Shaping a nanobody interface on a CENP-V/GFA domain-containing protein

An asparagine on a helix of the target, a CENP-V/GFA domain-containing protein from Sphingomonadales, draws hydrogen bonds from the CDR1, CDR3 and framework of the starting nanobody. Nearby lie largely hydrophobic strands and a cluster of charged side chains. All structures and binding effects described here come from computation, not measurement.

Target sequence: MTTEHKEGGCLCGKVRYSVAWPPLTIVTCACANCQRHSGGAVSVIAVSKREDLDLRGDLRSYTDKGHTGGDVYREFCPNCGSAVITDTPTARANEIIFIKAGTLDETRDLEPSAHCWTGEGQKWMVYPEGAPTMIQQEDF

Starting nanobody: QVQLQESGGGLVQAGGSLRLSCAVSGIFSDIDATYWYRQAPGKQRELVAIIYKDGSTKYADSAKGRFTISRDNTKNTVYLQMDNLKPEDTAVYYCNALLLLLPYWGQGTQVTVSS

Computed backbone of the complex, before any changes:
């Protein structure tokens, strides 16, 4: 059985990755920190096994604090600024990693299975029916 | 509210077996991964085994060949079969379920292995 992979990377191309597909889940997050970090209305996050990600190039990490005060490592390309990875001590312990799915080379078929932190979302946003919508959550 | 309840712990002689259960209630979507951790007195909590949504598994070196993690999707229950138990396996065992970015923890179940 052949494992499917998808490719992605930063805007300038200095950071590239391959990730086994599908991930464990794909979600959107509309929390204020995700809006600020992405510069957009949501982040689309692929939750993958850490071992499934093969990333080449150098990312810089900004250590942020989540809603509950835990560390959040926001990893981005130092040349072009693209946010590529989010990581946390819990994600490391649980051997998972968060990929900013907007950095995939092909994004049109992405289908989030849930929408998180919608209570902080921009009021014009309309979410597709059928997927769970969570107004508030703890930090991941 | 998502809640996890471990069961199946107890006192067992070295070389014996136990099966731990982690029942998850209050979920509204599939569980992305379930983990067994353990913590002996005075030690840091350590990973024992993982089962992911896709059915794949991973084990700590101390558990390989002796422990088996499995899942019954119809009951939202994950099991840890522990065989050939050693006194070093004595610890409180915790389950941890990952749901949509968030980890949820149980209260733990004591496993004590006598020599």
């Amino acid at each position: 059985m052949t494992t499917e992979h998808k490719e992605g990377g930063c805007l300038c191309g200095k950071v590239r990755y391959s990730v086994a597909w599908p991930p464990l889940t794909i979600v959107t997050c509309a929390c204020a920190n995700c809006q600020r970090h992405s510069g957009g209305a949501v982040s689309v996050i692929a939750v993958s096994k850490r071992e499934d990600l093969d990333l080449r190039g150098d990312l810089r990490s900004y250590t942020d604090k989540g809603h509950t005060g835990g560390d959040v490592y926001r990893e981005f390309c130092p040349n072009c600024g693209s946010a590529v990875i989010t990581d946390t001590p819990t994600a490391r312990a649980n051997e998972i990693i968060f990929i900013k799915a907007g950095t995939l080379d092909e994004t049109r078929d992405l289908e989030p299975s849930a929408h998180c932190w919608t209570g902080e979302g921009q009021k014009w946003m309309v979410y597709p029916e059928g997927a769970p919508t969570m107004i508030q959550q703890e930090d991941f | 509210q998502v809640q996890l309840q471990e069961s199946g712990g107890g006192l067992v002689q070295a070389g014996g077996s136990l099966r731990l259960s982690c029942a998850v209630s209050g979920i509204f979507s599939d569980i992305d991964a379930t983990y067994w951790y353990r913590q002996a007195p005075g030690k840091q909590r350590e990973l024992v085994a993982i089962i992911y949504k896709d059915g794949s598994t991973k084990y700590a070196d101390s558990a390989k060949g002796r422990f088996t993690i499995s899942r019954d999707n119809t009951k939202n229950t994950v099991y840890l079969q522990m065989d050939n138990l050693k006194p070093e396996d004595t610890a409180v065992y915790y389950c941890n379920a990952l749901l949509l970015l968030l980890p949820y923890w149980g209260q733990g179940t004591q496993v004590t292995v006598s020599s």

Numbering runs sequentially along each chain and follows no antibody scheme. The asparagine, target N94, meets binder Y35, Y37 and N96. CDR2 faces target L24, K49, E51 and E95, while leucines in CDR3 cover target V27, I96, F98, A114, M134 and F140. Each round mutates the current lead, initially this starting design.

In round 1, the variant with S56Q in CDR2 and L101V and L102W in CDR3 is predicted to behave as an improved binder. Binder Q56 keeps the hydrogen bond to target K49 and adds one to E51, while binder V101 trades target V27 for F140. Where the leucine at 102 meets only target F140, tryptophan spreads over C116, M134, Q137 and E138 and hydrogen-bonds to the E138 backbone. The broad indole plausibly helps, although its contribution is not isolated. All three mutations are carried forward.

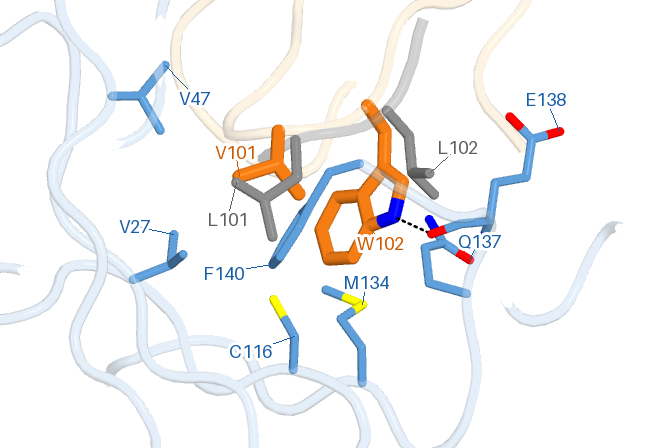
L102W and L101V near target M134, E138 and F140, with old side chains in gray, new ones in orange and target residues in blue. Here and below, any dashes link polar atoms that lie close in one sampled model; the text follows the consensus of the predictions, so the two can differ.

After L98F in CDR3, round 2, the modelled interface is plausibly less stable. The ring keeps the leucine's contact with target I96 and reaches the target's own F98, but binder L100 loses target T25 and binder V101 loses target F140. The extra bulk may displace the neighbouring loop, and leucine is retained.

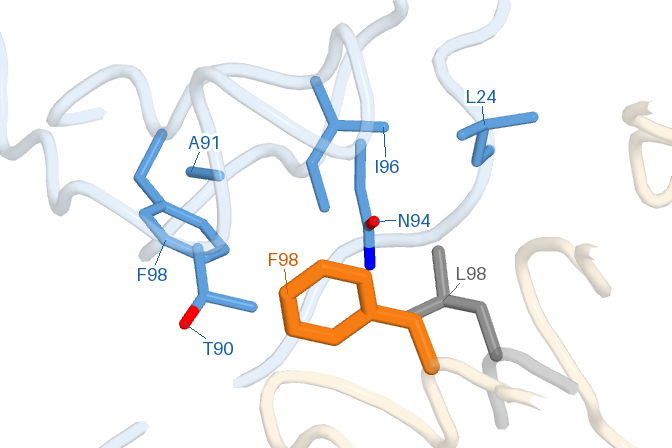
Binder L98F near target N94, I96 and F98.

Round 3 combines Y35L in CDR1 with L100F and V101T in CDR3, for a large loss in predicted affinity. Binder L35 still touches target N94 but cannot reproduce the tyrosine's hydrogen bond to its backbone. Binder F100 exchanges target T25 for A114 and M134, while T101 loses target F140 and W102 loses target M134. Either loop could be responsible, and the set is discarded.

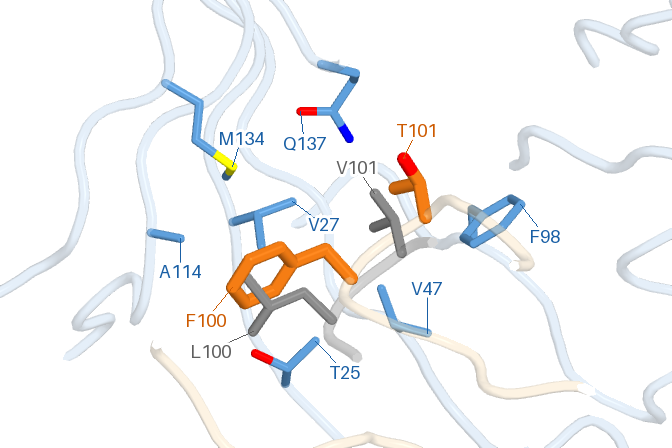
L100F and V101T near target V27, F98, A114 and M134.

In round 4, the CDR2 variant I50K is expected to behave as a compromised binder. Isoleucine rests against target E95, whereas lysine forms salt bridges with both E51 and E95. However, binder Q56 loses its hydrogen bond to target E51, and binder K58 its bridge to target E95. The new charge seems to compete for partners already engaged, and is not kept.

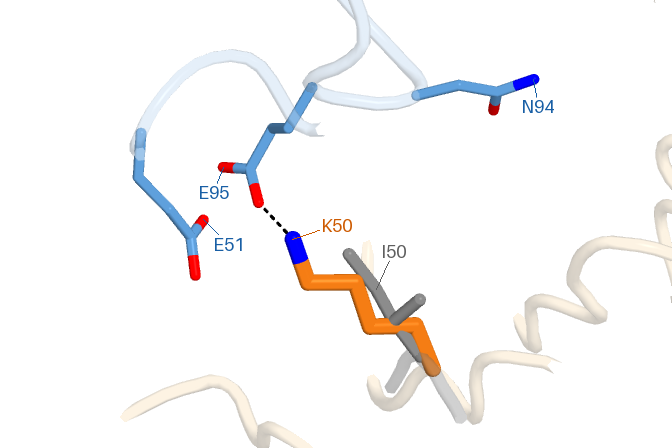
I50K beside target E51, N94 and E95.

With Y52L in CDR2, round 5, the computed interface is plausibly far less stable. The tyrosine lies against target L24 and K49, where a flat ring suits the aliphatic parts of both side chains. The variant cannot be placed reliably on the target, so its contacts are unknown. The current lead stands.

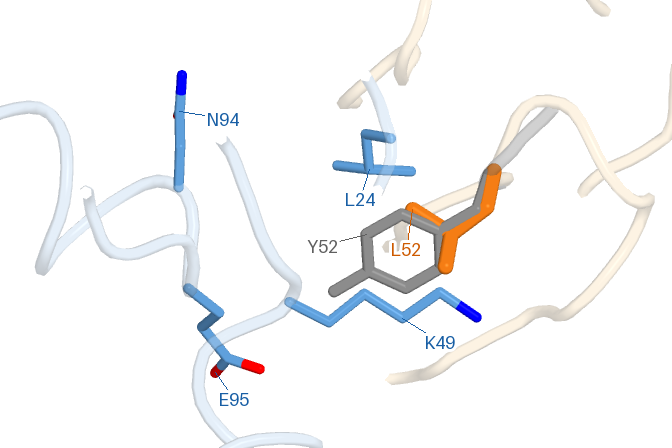
Y52L laid onto the earlier design's pose, near target L24 and K49.

Round 6 brings K53Q and Q56W in CDR2 and P103E in CDR3, and predicted affinity falls sharply. In the current lead, K53 hydrogen-bonds to the backbone of target L24, Q56 bonds to target K49 and E51, and P103 rests on target T90. No dependable binding mode emerges for the variant, which is dropped without the loss being traceable to any one mutation.

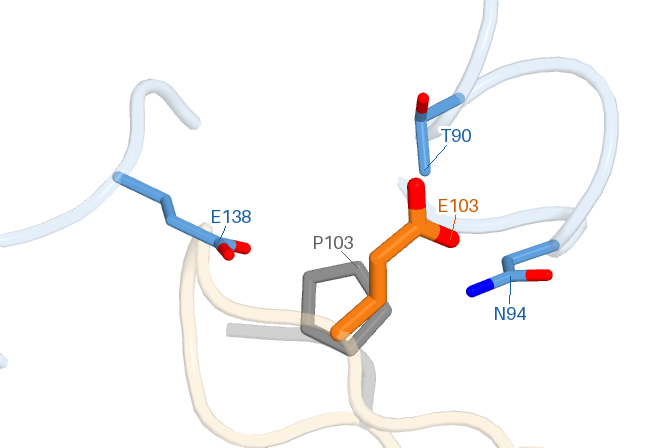
P103E laid onto the earlier design's pose, near target T90, N94 and E138.

In round 7, the CDR3 variant L98V is modelled as a weaker binder. The shorter valine loses target I96 and only grazes N94. Taken with the phenylalanine result, this suggests that leucine has enough reach without excess bulk, and it stays.

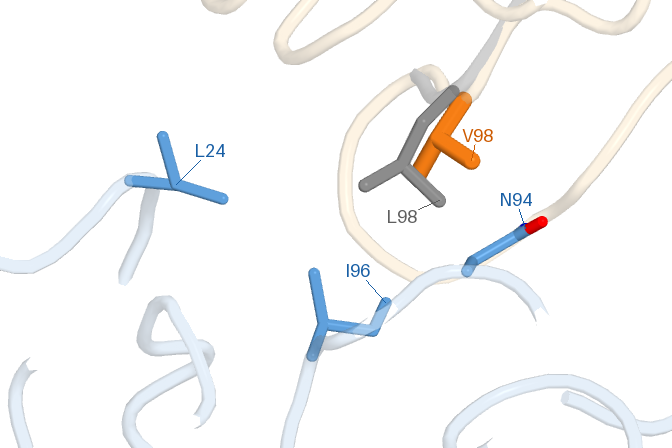
L98V near target L24, N94 and I96.

After F28M and Y35R in CDR1 and D54A in CDR2, round 8, the interface is predicted to be much less stable. The mutations replace the ring against target M134, the tyrosine bonded to target N94 and the carboxylate paired with target K49. Each could matter, but the modelled complex is too uncertain to distinguish them. None is retained.

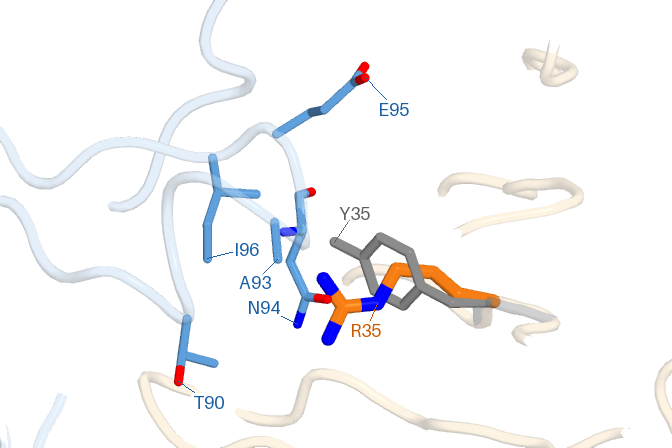
Y35R laid onto the earlier design's pose, near target A93, N94 and E95.

Round 9 joins D32S and Y35D in CDR1 to V101L in CDR3, with essentially no change in predicted affinity. Binder residue 32 moves from target T25 to L24. D35 scarcely reaches target N94, and binder Y37 loses its hydrogen bonds to that helix. In possible compensation, binder Y52 bonds to the N94 backbone, and L101 gains target V27 and I45 in place of F140. The current lead is unchanged.

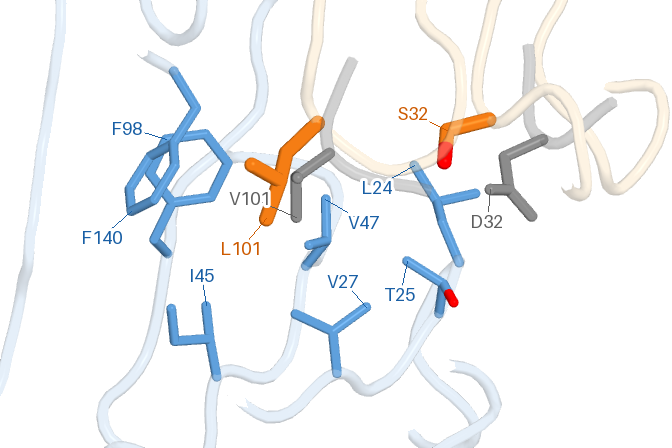
V101L and D32S near target L24, T25, V27, I45 and F98.

In round 10, the CDR2 variant I50T is predicted to behave as a better binder. Threonine gives up the isoleucine's contact with target E95 and finds no lasting partner, while L47 of the binder framework now settles against E95. A smaller, uncharged residue may leave room for its neighbours without competing as lysine appears to, although the contacts do not fully explain the gain. I50T joins the current lead.

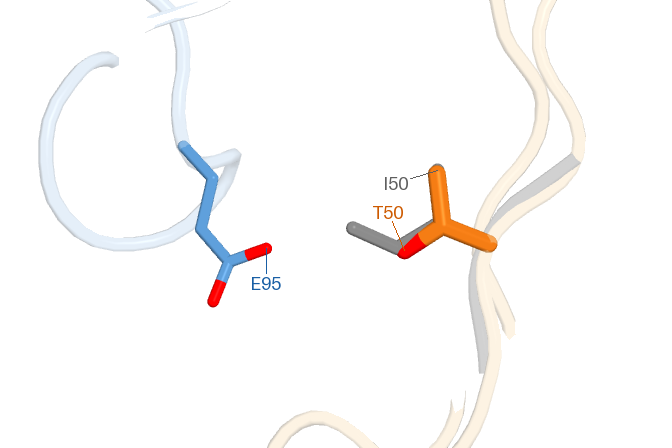
I50T beside target E95.

Following F28L in CDR1, round 11, the modelled interface is plausibly less stable. Phenylalanine touches target M134, a favourable pairing of aromatic ring and thioether, whereas leucine makes no persistent contact. That missing contact may account for the loss, and F28 is kept.

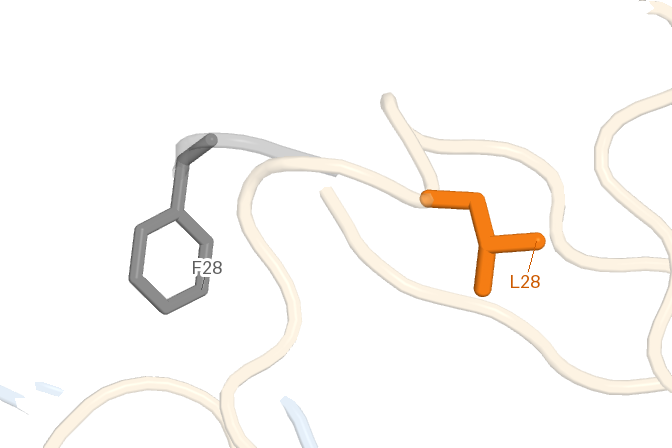
F28L with the old binder laid onto the new pose, and no target residue close enough to be drawn.

Round 12 places V101R in CDR3 and leaves computed affinity about the same. Arginine keeps the contact with target F98 and exchanges F140 for C29, while binder W102 loses target M134. Its aliphatic stem can probably stand in for valine, but the mutation is not adopted.

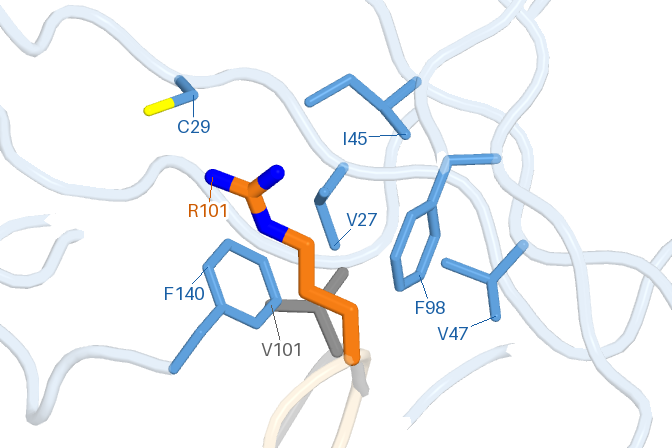
V101R near target C29, F98 and F140.

In round 13, the variant with F28L and D32E in CDR1 and Y52F in CDR2 is predicted to bind about as well as the current lead. L28 again loses target M134, but binder L100 picks it up in place of T25, and the longer E32 spans target L24 as well as T25. These gains may offset the cost of F28L. Binder F52 preserves the packing against target L24 and K49, suggesting that the ring matters more than the hydroxyl. The set is not carried forward.

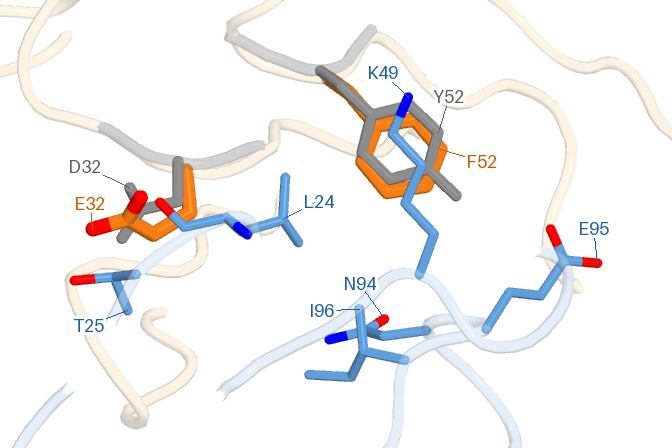
Y52F and D32E near target L24, T25 and K49.

After Y35H in CDR1 and L100V and W102Y in CDR3, round 14, the interface is expected to be far less stable. Histidine hydrogen-bonds to target N94, but the tyrosine's packing is gone, as are the bonds from binder Y37 to the helix. V100 leaves target T25 and V27 for F140, and Y102 merely brushes target E138 and D139 in place of the tryptophan's broad contact. Both regions appear to suffer, and the variant is set aside.

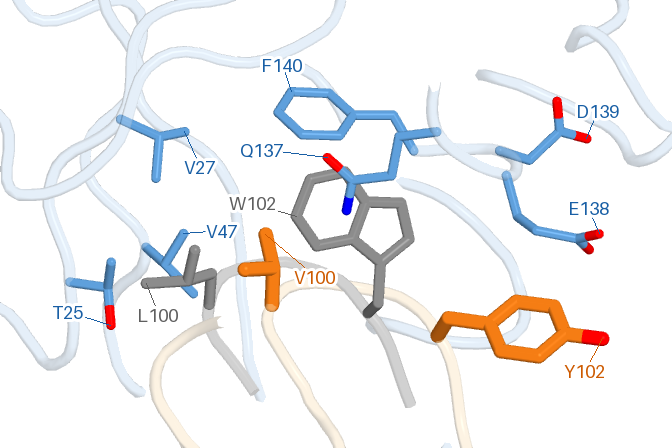
W102Y and L100V near target T25, V27, E138, D139 and F140.

Round 15 introduces Y35D in CDR1 with N96V and L98Y in CDR3, giving a large loss in modelled affinity. The nanobody binds in a different orientation. D35 leaves target N94 for a salt bridge with K49, V96 loses the hydrogen bond to target N94, and Y98 moves from target I96 to L24. Changing these residues together plausibly releases the helix, and none is kept.

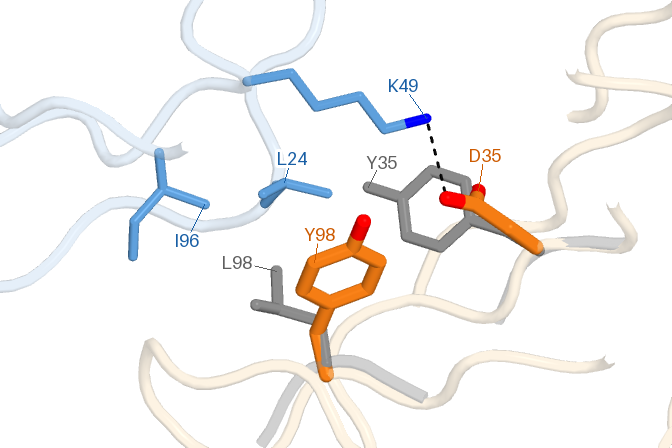
L98Y and Y35D near target L24, K49 and I96, with the old binder laid onto the new pose.

In round 16, the CDR2 variant Y52S is predicted to behave as a severely compromised binder. Serine offers little surface to replace the ring against target L24 and K49, and no trustworthy complex is obtained. Alongside the leucine and phenylalanine variants, this points to a need for an aromatic side chain. Y52 stays.

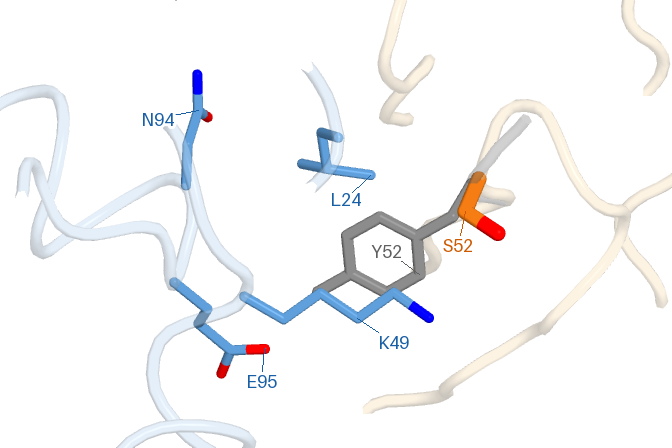
Y52S laid onto the earlier design's pose, near target L24 and K49.

With Y35S in CDR1, round 17, the computed interface is plausibly much less stable. Serine hydrogen-bonds to target N94 but lacks the tyrosine's packing and backbone bond. Binder Y52 takes over the backbone bond, while L47 loses target E95. A small polar group alone thus seems a poor substitute for the tyrosine, which is retained.

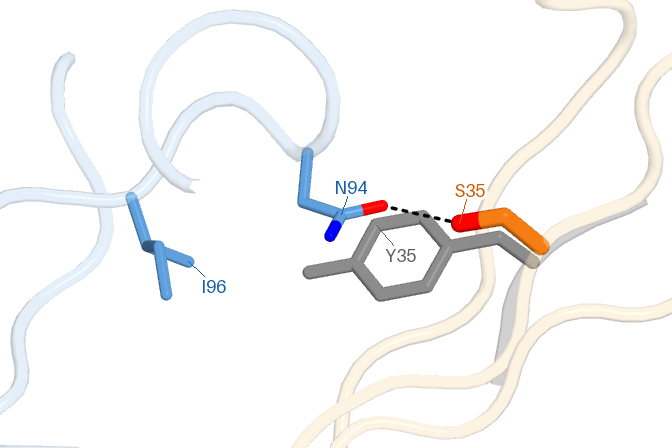
Y35S beside target N94 and I96.

Round 18 combines Y35N in CDR1 with L100I and V101A in CDR3, for a loss in predicted affinity. The nanobody shifts, and although N35 hydrogen-bonds to target N94, the tyrosine's packing and the bonds from binder Y37 to the helix disappear. I100 leaves target T25 and gains C116, M134 and F140, while A101 keeps only target F98. The added packing apparently fails to cover the losses, and the current lead stands.

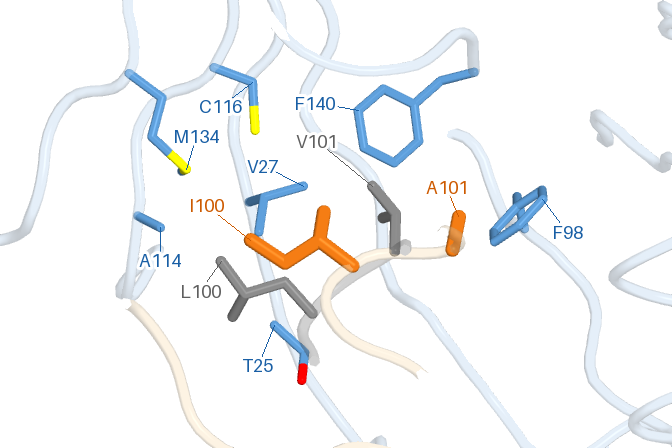
L100I and V101A near target V27, F98, C116, M134 and F140.

The best design overall carries I50T, S56Q, L101V and L102W. It is predicted to bind far better than the starting nanobody, and its interface is modelled with confidence.

Final nanobody: QVQLQESGGGLVQAGGSLRLSCAVSGIFSDIDATYWYRQAPGKQRELVATIYKDGQTKYADSAKGRFTISRDNTKNTVYLQMDNLKPEDTAVYYCNALLLVWPYWGQGTQVTVSS

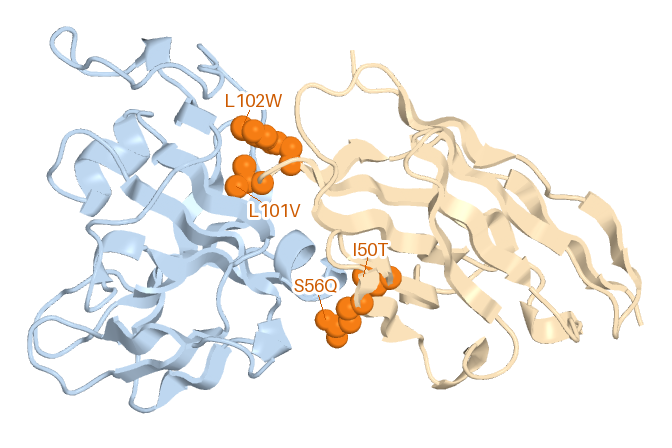
The whole final complex, with the target in pale blue, the binder in pale orange and the side chains changed by I50T, S56Q, L101V and L102W as orange spheres.

The predictions favor a binder that surrounds target N94 with Y35, Y37 and N96 and lays an aromatic ring from position 52 against target L24 and K49. The charged patch is best served by binder D54 opposite target K49, Q56 between target K49 and E51, and K58 opposite target E51 and E95, with a small neutral residue at binder position 50. On the hydrophobic surface, they favor leucine at 98 against target I96, phenylalanine at 28 against target M134, and probably tryptophan at 102 across the target's C-terminal loop. Position 101 is more permissive, accepting valine or arginine against target F98. The changes to avoid are a nonaromatic residue at 52, a competing lysine at 50, a bulkier or shorter residue at 98, and replacement of Y35, which is tolerated only in one combination where other contacts appear to compensate.